User: The target is a HicB family protein from Bacillota.

Target sequence: MISSLMEYNGYHAKVEFDQEDQIFIGLVLGINDSLNFHGESVKELTQSMHDCIDNYFDYCKKIGKEPERDFHKA

Starting nanobody sequence: EVQLVESGGGLVKPGGSLRLSCAASGFIFRRYVMAWFRQAPGKEREFVSAIYYVGNTHYVDSVKGRFTISRDNAKNSLYLQMNSLRAEDTAVYYCAAAAFFSEDADAYIYWGQGTLVTVSS

A model of the two together, with the target as the first chain:
Amino acid sequence: MISSLMEYNGYHAKVEFDQEDQIFIGLVLGINDSLNFHGESVKELTQSMHDCIDNYFDYCKKIGKEPERDFHKA
Amino acid sequence: EVQLVESGGGLVKPGGSLRLSCAASGFIFRRYVMAWFRQAPGKEREFVSAIYYVGNTHYVDSVKGRFTISRDNAKNSLYLQMNSLRAEDTAVYYCAAAAFFSEDADAYIYWGQGTLVTVSS
């Protein structure tokens, strides 16, 4: 059952709360690369997701790799 | 303007300790993955340690148990406590920031200028 997922630029992420560190953690779904981000609030977590995905695109371009994307699987 | 400024490097005997600091400004520090990289003379820059948030840390195998990374988000500061130092730890140490964790230096978007650590008799 999925009640809430974050979405940005065609990516989806699940959100968990880490009780030990009192922080929200996002994990991008549907790709093999490991993309995680974090924030102290939902607003901050949203900004972190955007930055994570943007950094991932820049990194892929720098190393000559095609960014993985879900819609390419269709 | 983003700045990362390392300090705390110096000359130390084998088995000694040093604590590196990195002062950050110009971005929202708590939202970023912070890392230390090092580069020995004639070698490629290598990953040392990274910290997502206070409780989530990563280390290269050669420093596990000897180095401790930490951060203070209220002070926009990153630290590396280096104990049981060896000659092989001699390098320029760099502070770096990225929006996701990677051991690849190419993923890091902000870099400091480095602080020299020399471990020698």

All structures and binding effects here are computed estimates that experiments would have to confirm.

The first design combines Y52F and Y53H. Binder Y52 rests against target H38, while Y53 hydrogen-bonds to target D18 and packs against D21, I23, I25 and H38. Verdict on the pair?

Advisor: Strongly detrimental, by prediction. F52 has no steady target contact, and H53 touches only target H38, with a hydrogen bond. Binder R30 and D106 also lose packing against target E44 and K62, respectively. Losing the broad footprint of Y53 may matter, but the changes are not separated. The starting sequence remains the template, the best design so far on which changes are made.

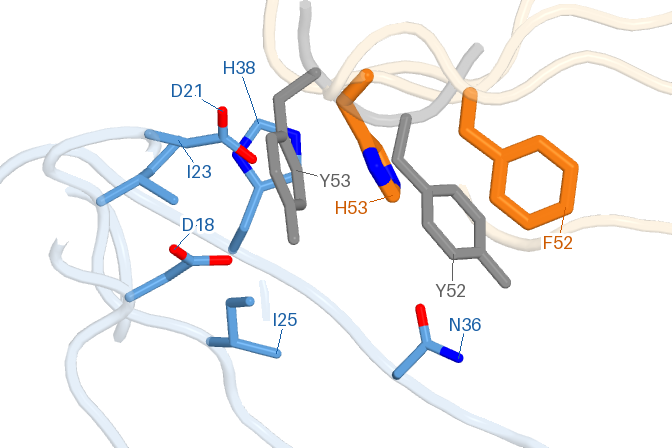
Y52F and Y53H, with old side chains gray, new ones orange, and target residues including D18, D21, I23 and H38 blue. Dashes in these pictures mark polar contacts in a single prediction; the text follows the consensus of the predictions, so the two can differ.

User: Binder F100, in CDR3, sits against target L35, N55, Y56 and Y59. Should I expect F100E to leave binding intact, or change it?

Advisor: Expect a large change for the worse. The model cannot place this design reliably, so its contacts are unknown. A likely cause is the cost of putting a charged carboxylate into a mostly hydrophobic patch.

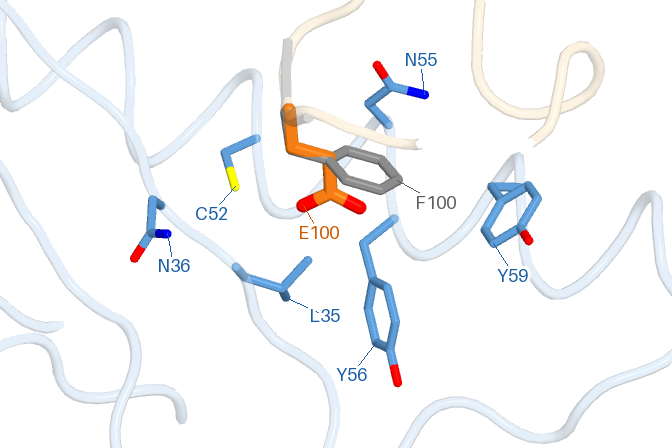
F100E overlaid on the template's pose, near target L35, N55, Y56 and Y59.

User: Leucine offers the same target patch a nonpolar side chain. True or false: F100L makes the nanobody a weaker binder.

Advisor: True, it is predicted to become much weaker. Again no dependable binding arrangement emerges. Hydrophobicity alone seems insufficient, perhaps because leucine lacks the reach and flat face of the phenyl ring.

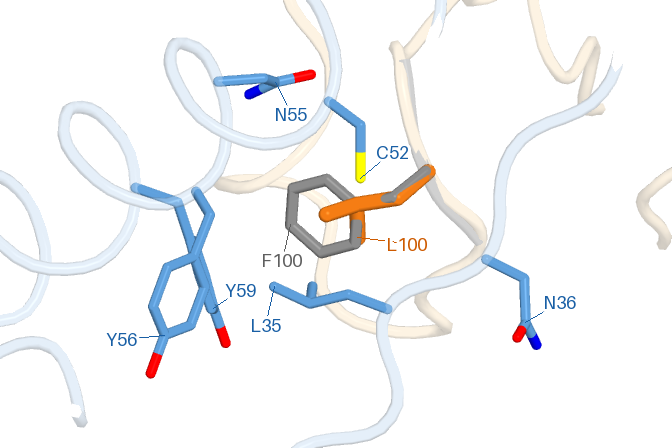
F100L overlaid on the template's pose, beside target L35, C52, Y56 and Y59.

User: Back to binder Y53, which reaches target D18, D21, I23, I25 and H38. Does Y53W impair binding?

Advisor: Yes, predicted binding is severely impaired. W53 lies against target I23, F37 and H38 but loses D18, D21 and I25, and binder R30 stops packing against target E44. The larger ring probably cannot sit where tyrosine does.

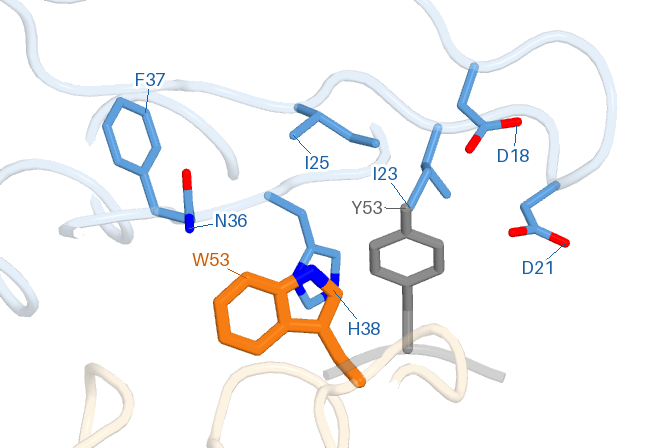
Y53W among target D18, D21, I23, I25, F37 and H38.

User: Next, Y53H comes with A99N. Besides those Y53 contacts, binder A99 touches target D51 and N55, and its backbone hydrogen-bonds to N55. What verdict would you give the pair?

Advisor: Unfavourable; computed binding drops sharply. The placement is too uncertain to read contacts from. Both designs containing Y53H fare badly, which casts suspicion on it, though neither tests it alone.

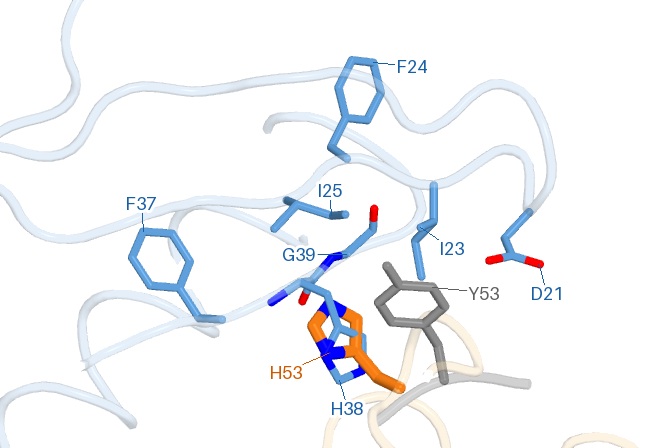
Y53H overlaid on the template's pose, near target D21, I23, I25 and H38.

User: Verdict on F100I, which replaces the ring lying against target L35, N55, Y56 and Y59?

Advisor: Highly detrimental in the prediction, with no trustworthy pose. Isoleucine branches close to the backbone and, like leucine, probably cannot fill the space the ring occupies.

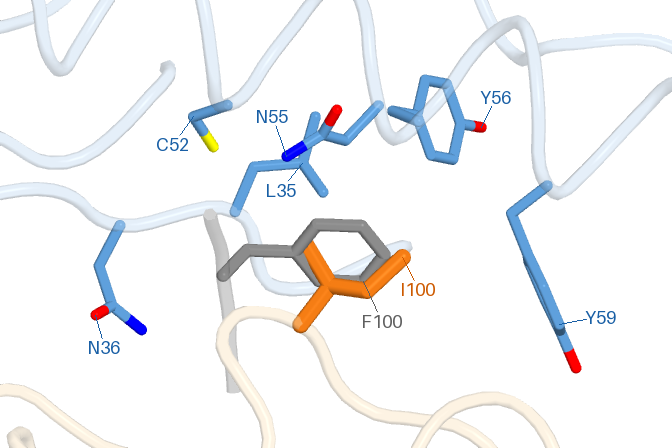
F100I with target L35, C52, N55, Y56 and Y59.

User: Binder Y52, in CDR2, touches only target H38. Should I expect Y52R to preserve binding, or change it?

Advisor: Change it, for the better, according to the prediction. R52 packs against target N36 and hydrogen-bonds to it, while its backbone bonds to target H38. A long, flexible side chain may let the loop settle more closely along this strand. Y52R enters the template.

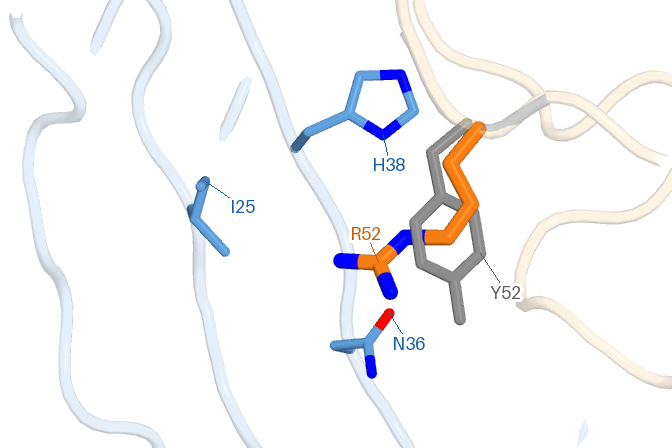
Y52R beside target I25, N36 and H38.

User: With binder R52 now engaging target N36 and H38, true or false: R52N weakens binding.

Advisor: True, modelled binding becomes far weaker. There is no reliable pose to explain why. Asparagine can form hydrogen bonds, but it may be too short to serve here. The template keeps R52.

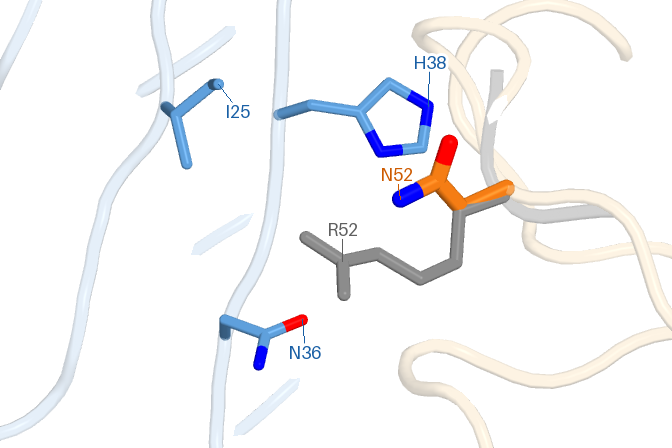
R52N overlaid on the template's pose, with target I25, N36 and H38.

User: Binder G55, also in CDR2, makes no lasting contact with the target. Does G55R impair binding?

Advisor: No, it improves predicted binding. R55 lies against target E20 and D21, forming a salt bridge with E20 and a hydrogen bond from its backbone to D21. The added side chain seems to extend the interface onto this acidic loop. G55R is carried forward alongside Y52R.

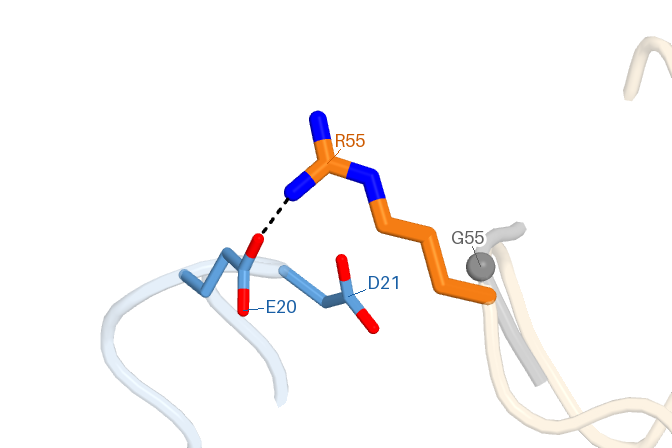
G55R next to target E20 and D21.

User: In this template, binder Y53 contacts target D21, I23, I25 and H38, and binder D106 contacts target Y59, K62 and I63. What verdict would you give Y53V with D106G?

Advisor: Unfavourable; binding is expected to fall steeply. V53 keeps target D21, I23 and H38 but loses I25, and G106 offers only a backbone hydrogen bond to target K62. Packing between binder R30 and target E44 also goes. Both changes remove contact surface, so either could be responsible.

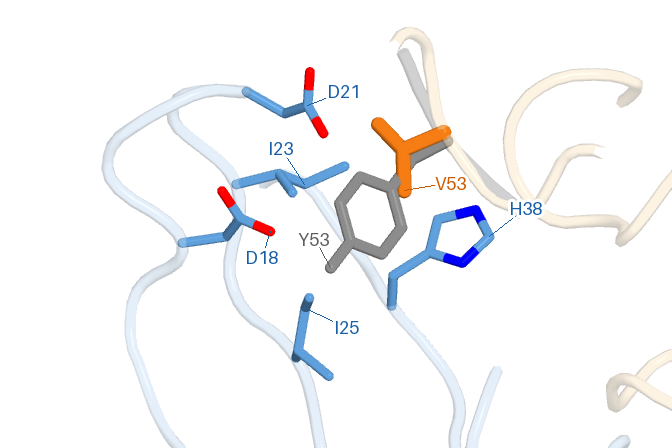
Y53V with target D18, D21, I23, I25 and H38.

User: Verdict on F100N, placing a small amide where the ring meets target L35, N55, Y56 and Y59?

Advisor: Detrimental, by a wide predicted margin. N100 touches target L35 and C52 but no longer N55, Y56 or Y59, and binder R30 loses its packing on target E44. This supports the idea that the phenyl ring is needed to span the patch from L35 to the tyrosines of the target helix.

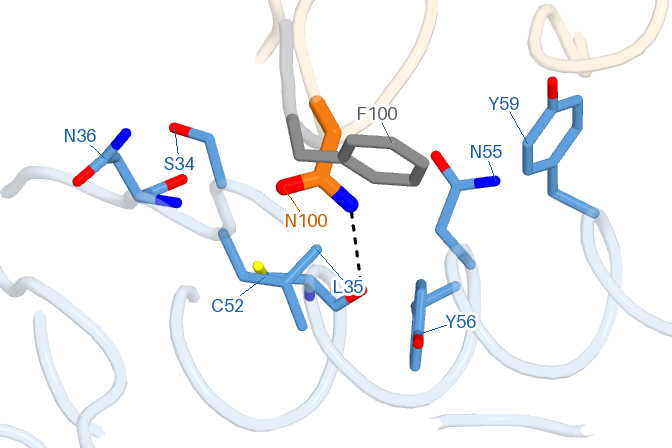
F100N among target L35, C52, N55, Y56 and Y59.

User: Binder R52 leans on target N36 and bonds through its backbone to H38. Should I expect the charge reversal R52E to leave binding intact, or change it?

Advisor: Leave it essentially intact, as modelled. E52 keeps the backbone bond to target H38 but loses N36, and binder R55 stops packing against target D21. Positive charge therefore looks unnecessary here. Arginine and glutamate are both more flexible than tyrosine and longer than asparagine, which may help preserve that backbone bond, although those earlier designs lack R55. R52 stays in the template.

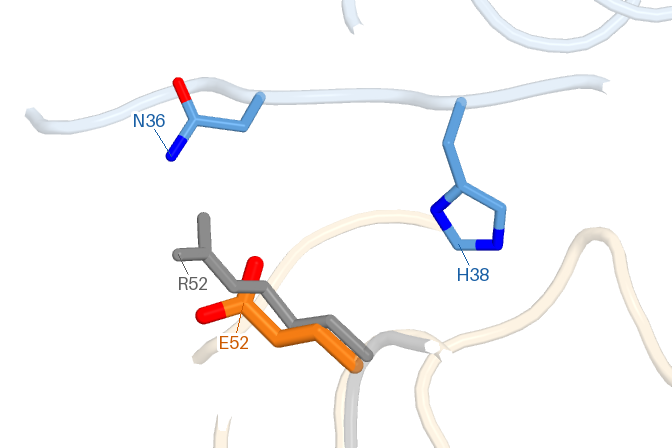
R52E beside target N36 and H38.

User: Binder R31, in CDR1, contacts target E44 and Q47, hydrogen-bonds to S48 and forms a salt bridge with D51. Binder A99 sits against target D51 and N55. True or false: R31H with A99G makes a weaker binder.

Advisor: True, it is computed to be much weaker. H31 touches and hydrogen-bonds to target E44 alone. G99 keeps the backbone bond to target N55 but loses the methyl group's packing, and binder R30 no longer packs against target E40 or E44. Contact with the helix thins at both changed positions, so neither can take the blame alone.

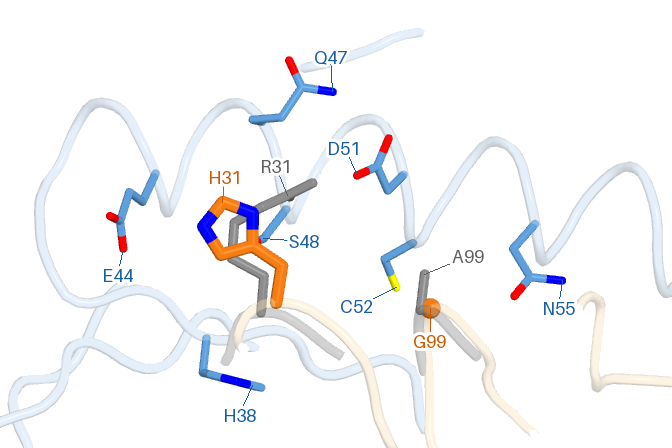
R31H and A99G with target E44, Q47, S48, D51 and N55.

User: Does R31S alone impair binding, given that arginine's contacts with target E44, Q47, S48 and D51?

Advisor: No; predicted binding is left about the same. S31 only grazes target H38, E44 and S48, so the arginine's contacts apparently add little net benefit, perhaps because water satisfies those polar groups about as well. The previous loss may therefore come from A99G, from histidine in particular, or from their combination. The template retains R31.

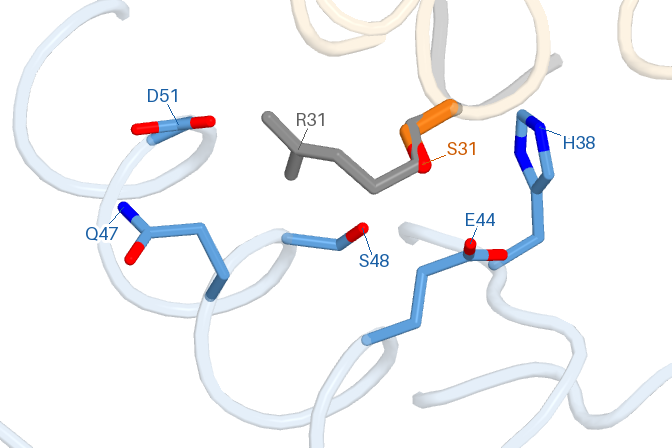
R31S near target H38, E44, Q47, S48 and D51.

User: Binder I28 has no stable target contact, and binder D106 rests on target Y59, K62 and I63. What verdict would you give I28D with D106Y?

Advisor: Favourable; predicted binding goes up, and both changes join the template. Y106 covers the same target residues and adds a backbone hydrogen bond to K62, while D28 sits near the like-charged target E44.

Elsewhere, binder R55 gains a hydrogen bond to the backbone of target E20, and the backbone of binder N56 bonds to target D21. Binder R30 loses packing on target E40 and E44, as does binder Y53 on target H38. An aromatic ring plausibly suits the nonpolar surface around target Y59 and I63, but no design isolates either change.

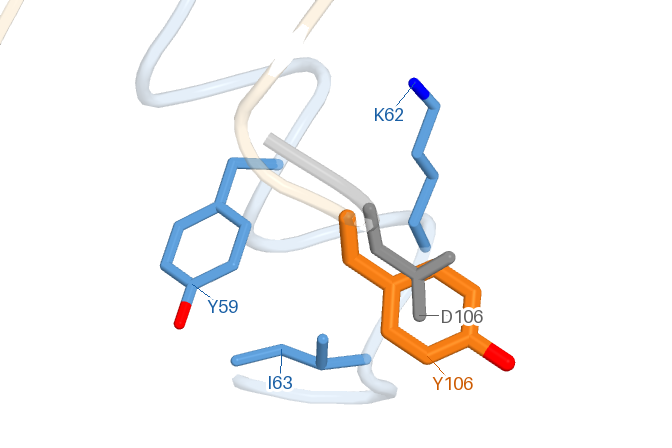
D106Y against target Y59, K62 and I63.

User: Binder R55 now touches target E20, hydrogen-bonds to that residue's backbone, and bonds through its own backbone to target D21. Verdict on R55Q?

Advisor: Neutral, in the prediction. Q55 packs against target E20 and D21 and retains the backbone bond to D21. The advantage over glycine thus seems to come from a side chain that reaches the loop, more than from charge. R55 remains.

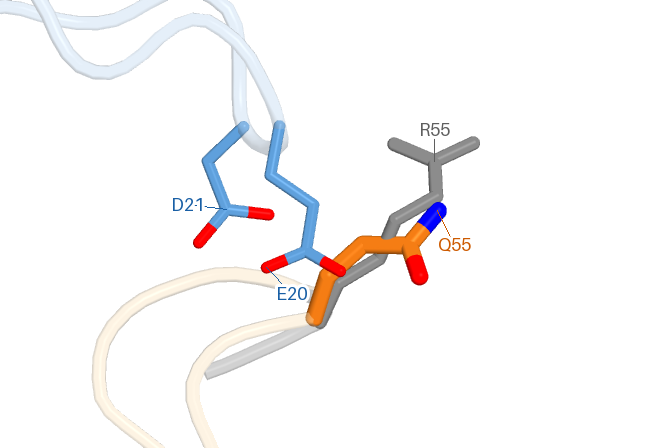
R55Q alongside target E20 and D21.

User: Binder A99 nestles against target D51, C52 and N55, with its backbone bonded to N55. Should I expect A99V to leave binding as it is, or change it?

Advisor: Expect a change for the worse. V99 touches the same residues, but the backbone hydrogen bonds to target N55 from binder positions 99 and 107 disappear. So do the bonds from binder Y32 to target D51 and from binder N56 to target D21, although binder R30 regains packing on target E40. The extra bulk probably nudges CDR3 away from the helix.

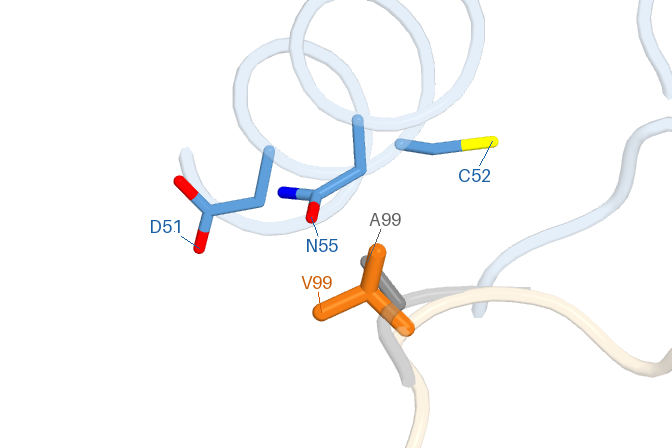
A99V facing target D51, C52 and N55.

User: Binder I109 only brushes target N55 and D58. What verdict would you give I109R?

Advisor: Neutral; computed binding is flat. R109 packs against target N55 and forms a salt bridge with D58. Binder R31 gains a bond to the backbone of target Q47 and binder Y32 packs on target D51, while binder R55 loses its bond to the backbone of target E20. The contacts do not explain the lack of gain, and I109 is kept.

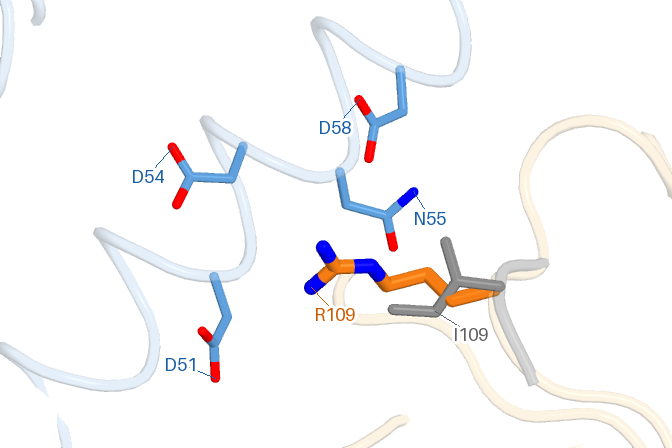
I109R near target D51, D54, N55 and D58.

User: Binder Y53 now lies against target D21, I23 and E40 and hydrogen-bonds to E40. Binder A107 touches target Y59 and bonds through its backbone to target N55. Does Y53L with A107S impair binding?

Advisor: Yes, modelled binding is impaired. L53 keeps target D21 and I23 but loses E40, whereas S107 reproduces alanine's contacts. That points toward the missing tyrosine, without proving it, and neither change is kept.

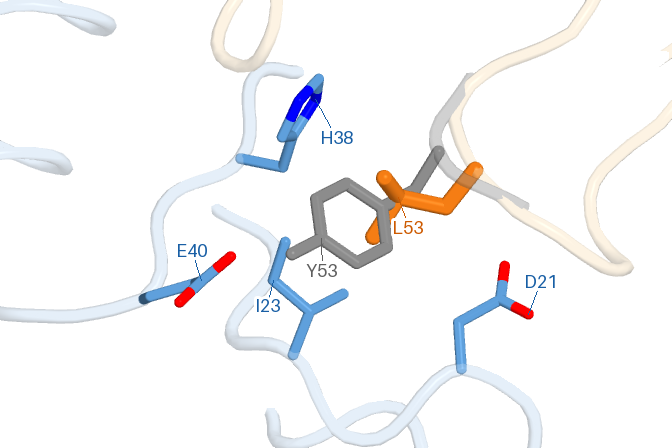
Y53L with target D21, I23, H38 and E40.

User: Which design comes out best overall?

Advisor: The template carrying I28D, Y52R, G55R and D106Y. It is predicted to bind far better than the starting nanobody, and its interface is modelled with confidence.

Its sequence: EVQLVESGGGLVKPGGSLRLSCAASGFDFRRYVMAWFRQAPGKEREFVSAIRYVRNTHYVDSVKGRFTISRDNAKNSLYLQMNSLRAEDTAVYYCAAAAFFSEDAYAYIYWGQGTLVTVSS

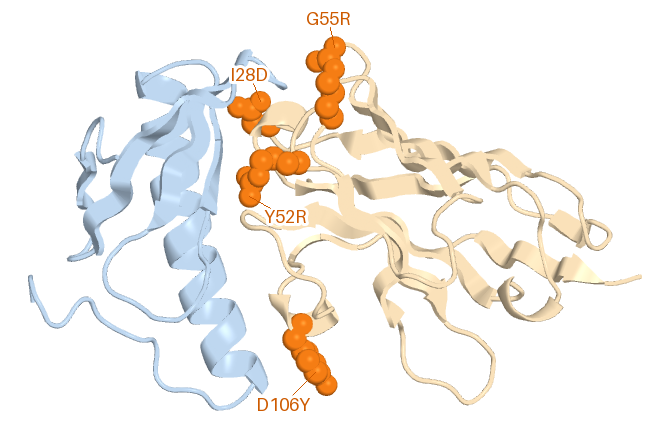
The whole final complex, with the target pale blue, the binder pale orange and side chains that differ from the start as orange spheres.

User: What does this target want from a binder?

Advisor: The predictions favour two aromatic anchors. Binder F100 fits against target L35, C52, N55, Y56 and Y59, and aliphatic, polar and acidic replacements all fare much worse. Binder Y53 lies by target D21 and I23. Tryptophan there is much worse, and histidine, valine and leucine appear only in paired changes that lose ground.

Alanine is favoured at binder 99, where its small size appears to let the backbone at 99 and 107 hydrogen-bond to target N55. Long, flexible polar side chains suit CDR2: arginine or glutamate at 52, beside the target strand carrying H38, and arginine or glutamine at 55, against target E20 and D21. Tyrosine at binder 106, over target Y59, K62 and I63, is favoured at least in company with D28.

Binder positions 31 and 109 look more forgiving, since removing or adding a salt bridge there can leave predicted binding unchanged. The predictions argue against replacing either aromatic anchor, putting asparagine at 52, or adding bulk at 99.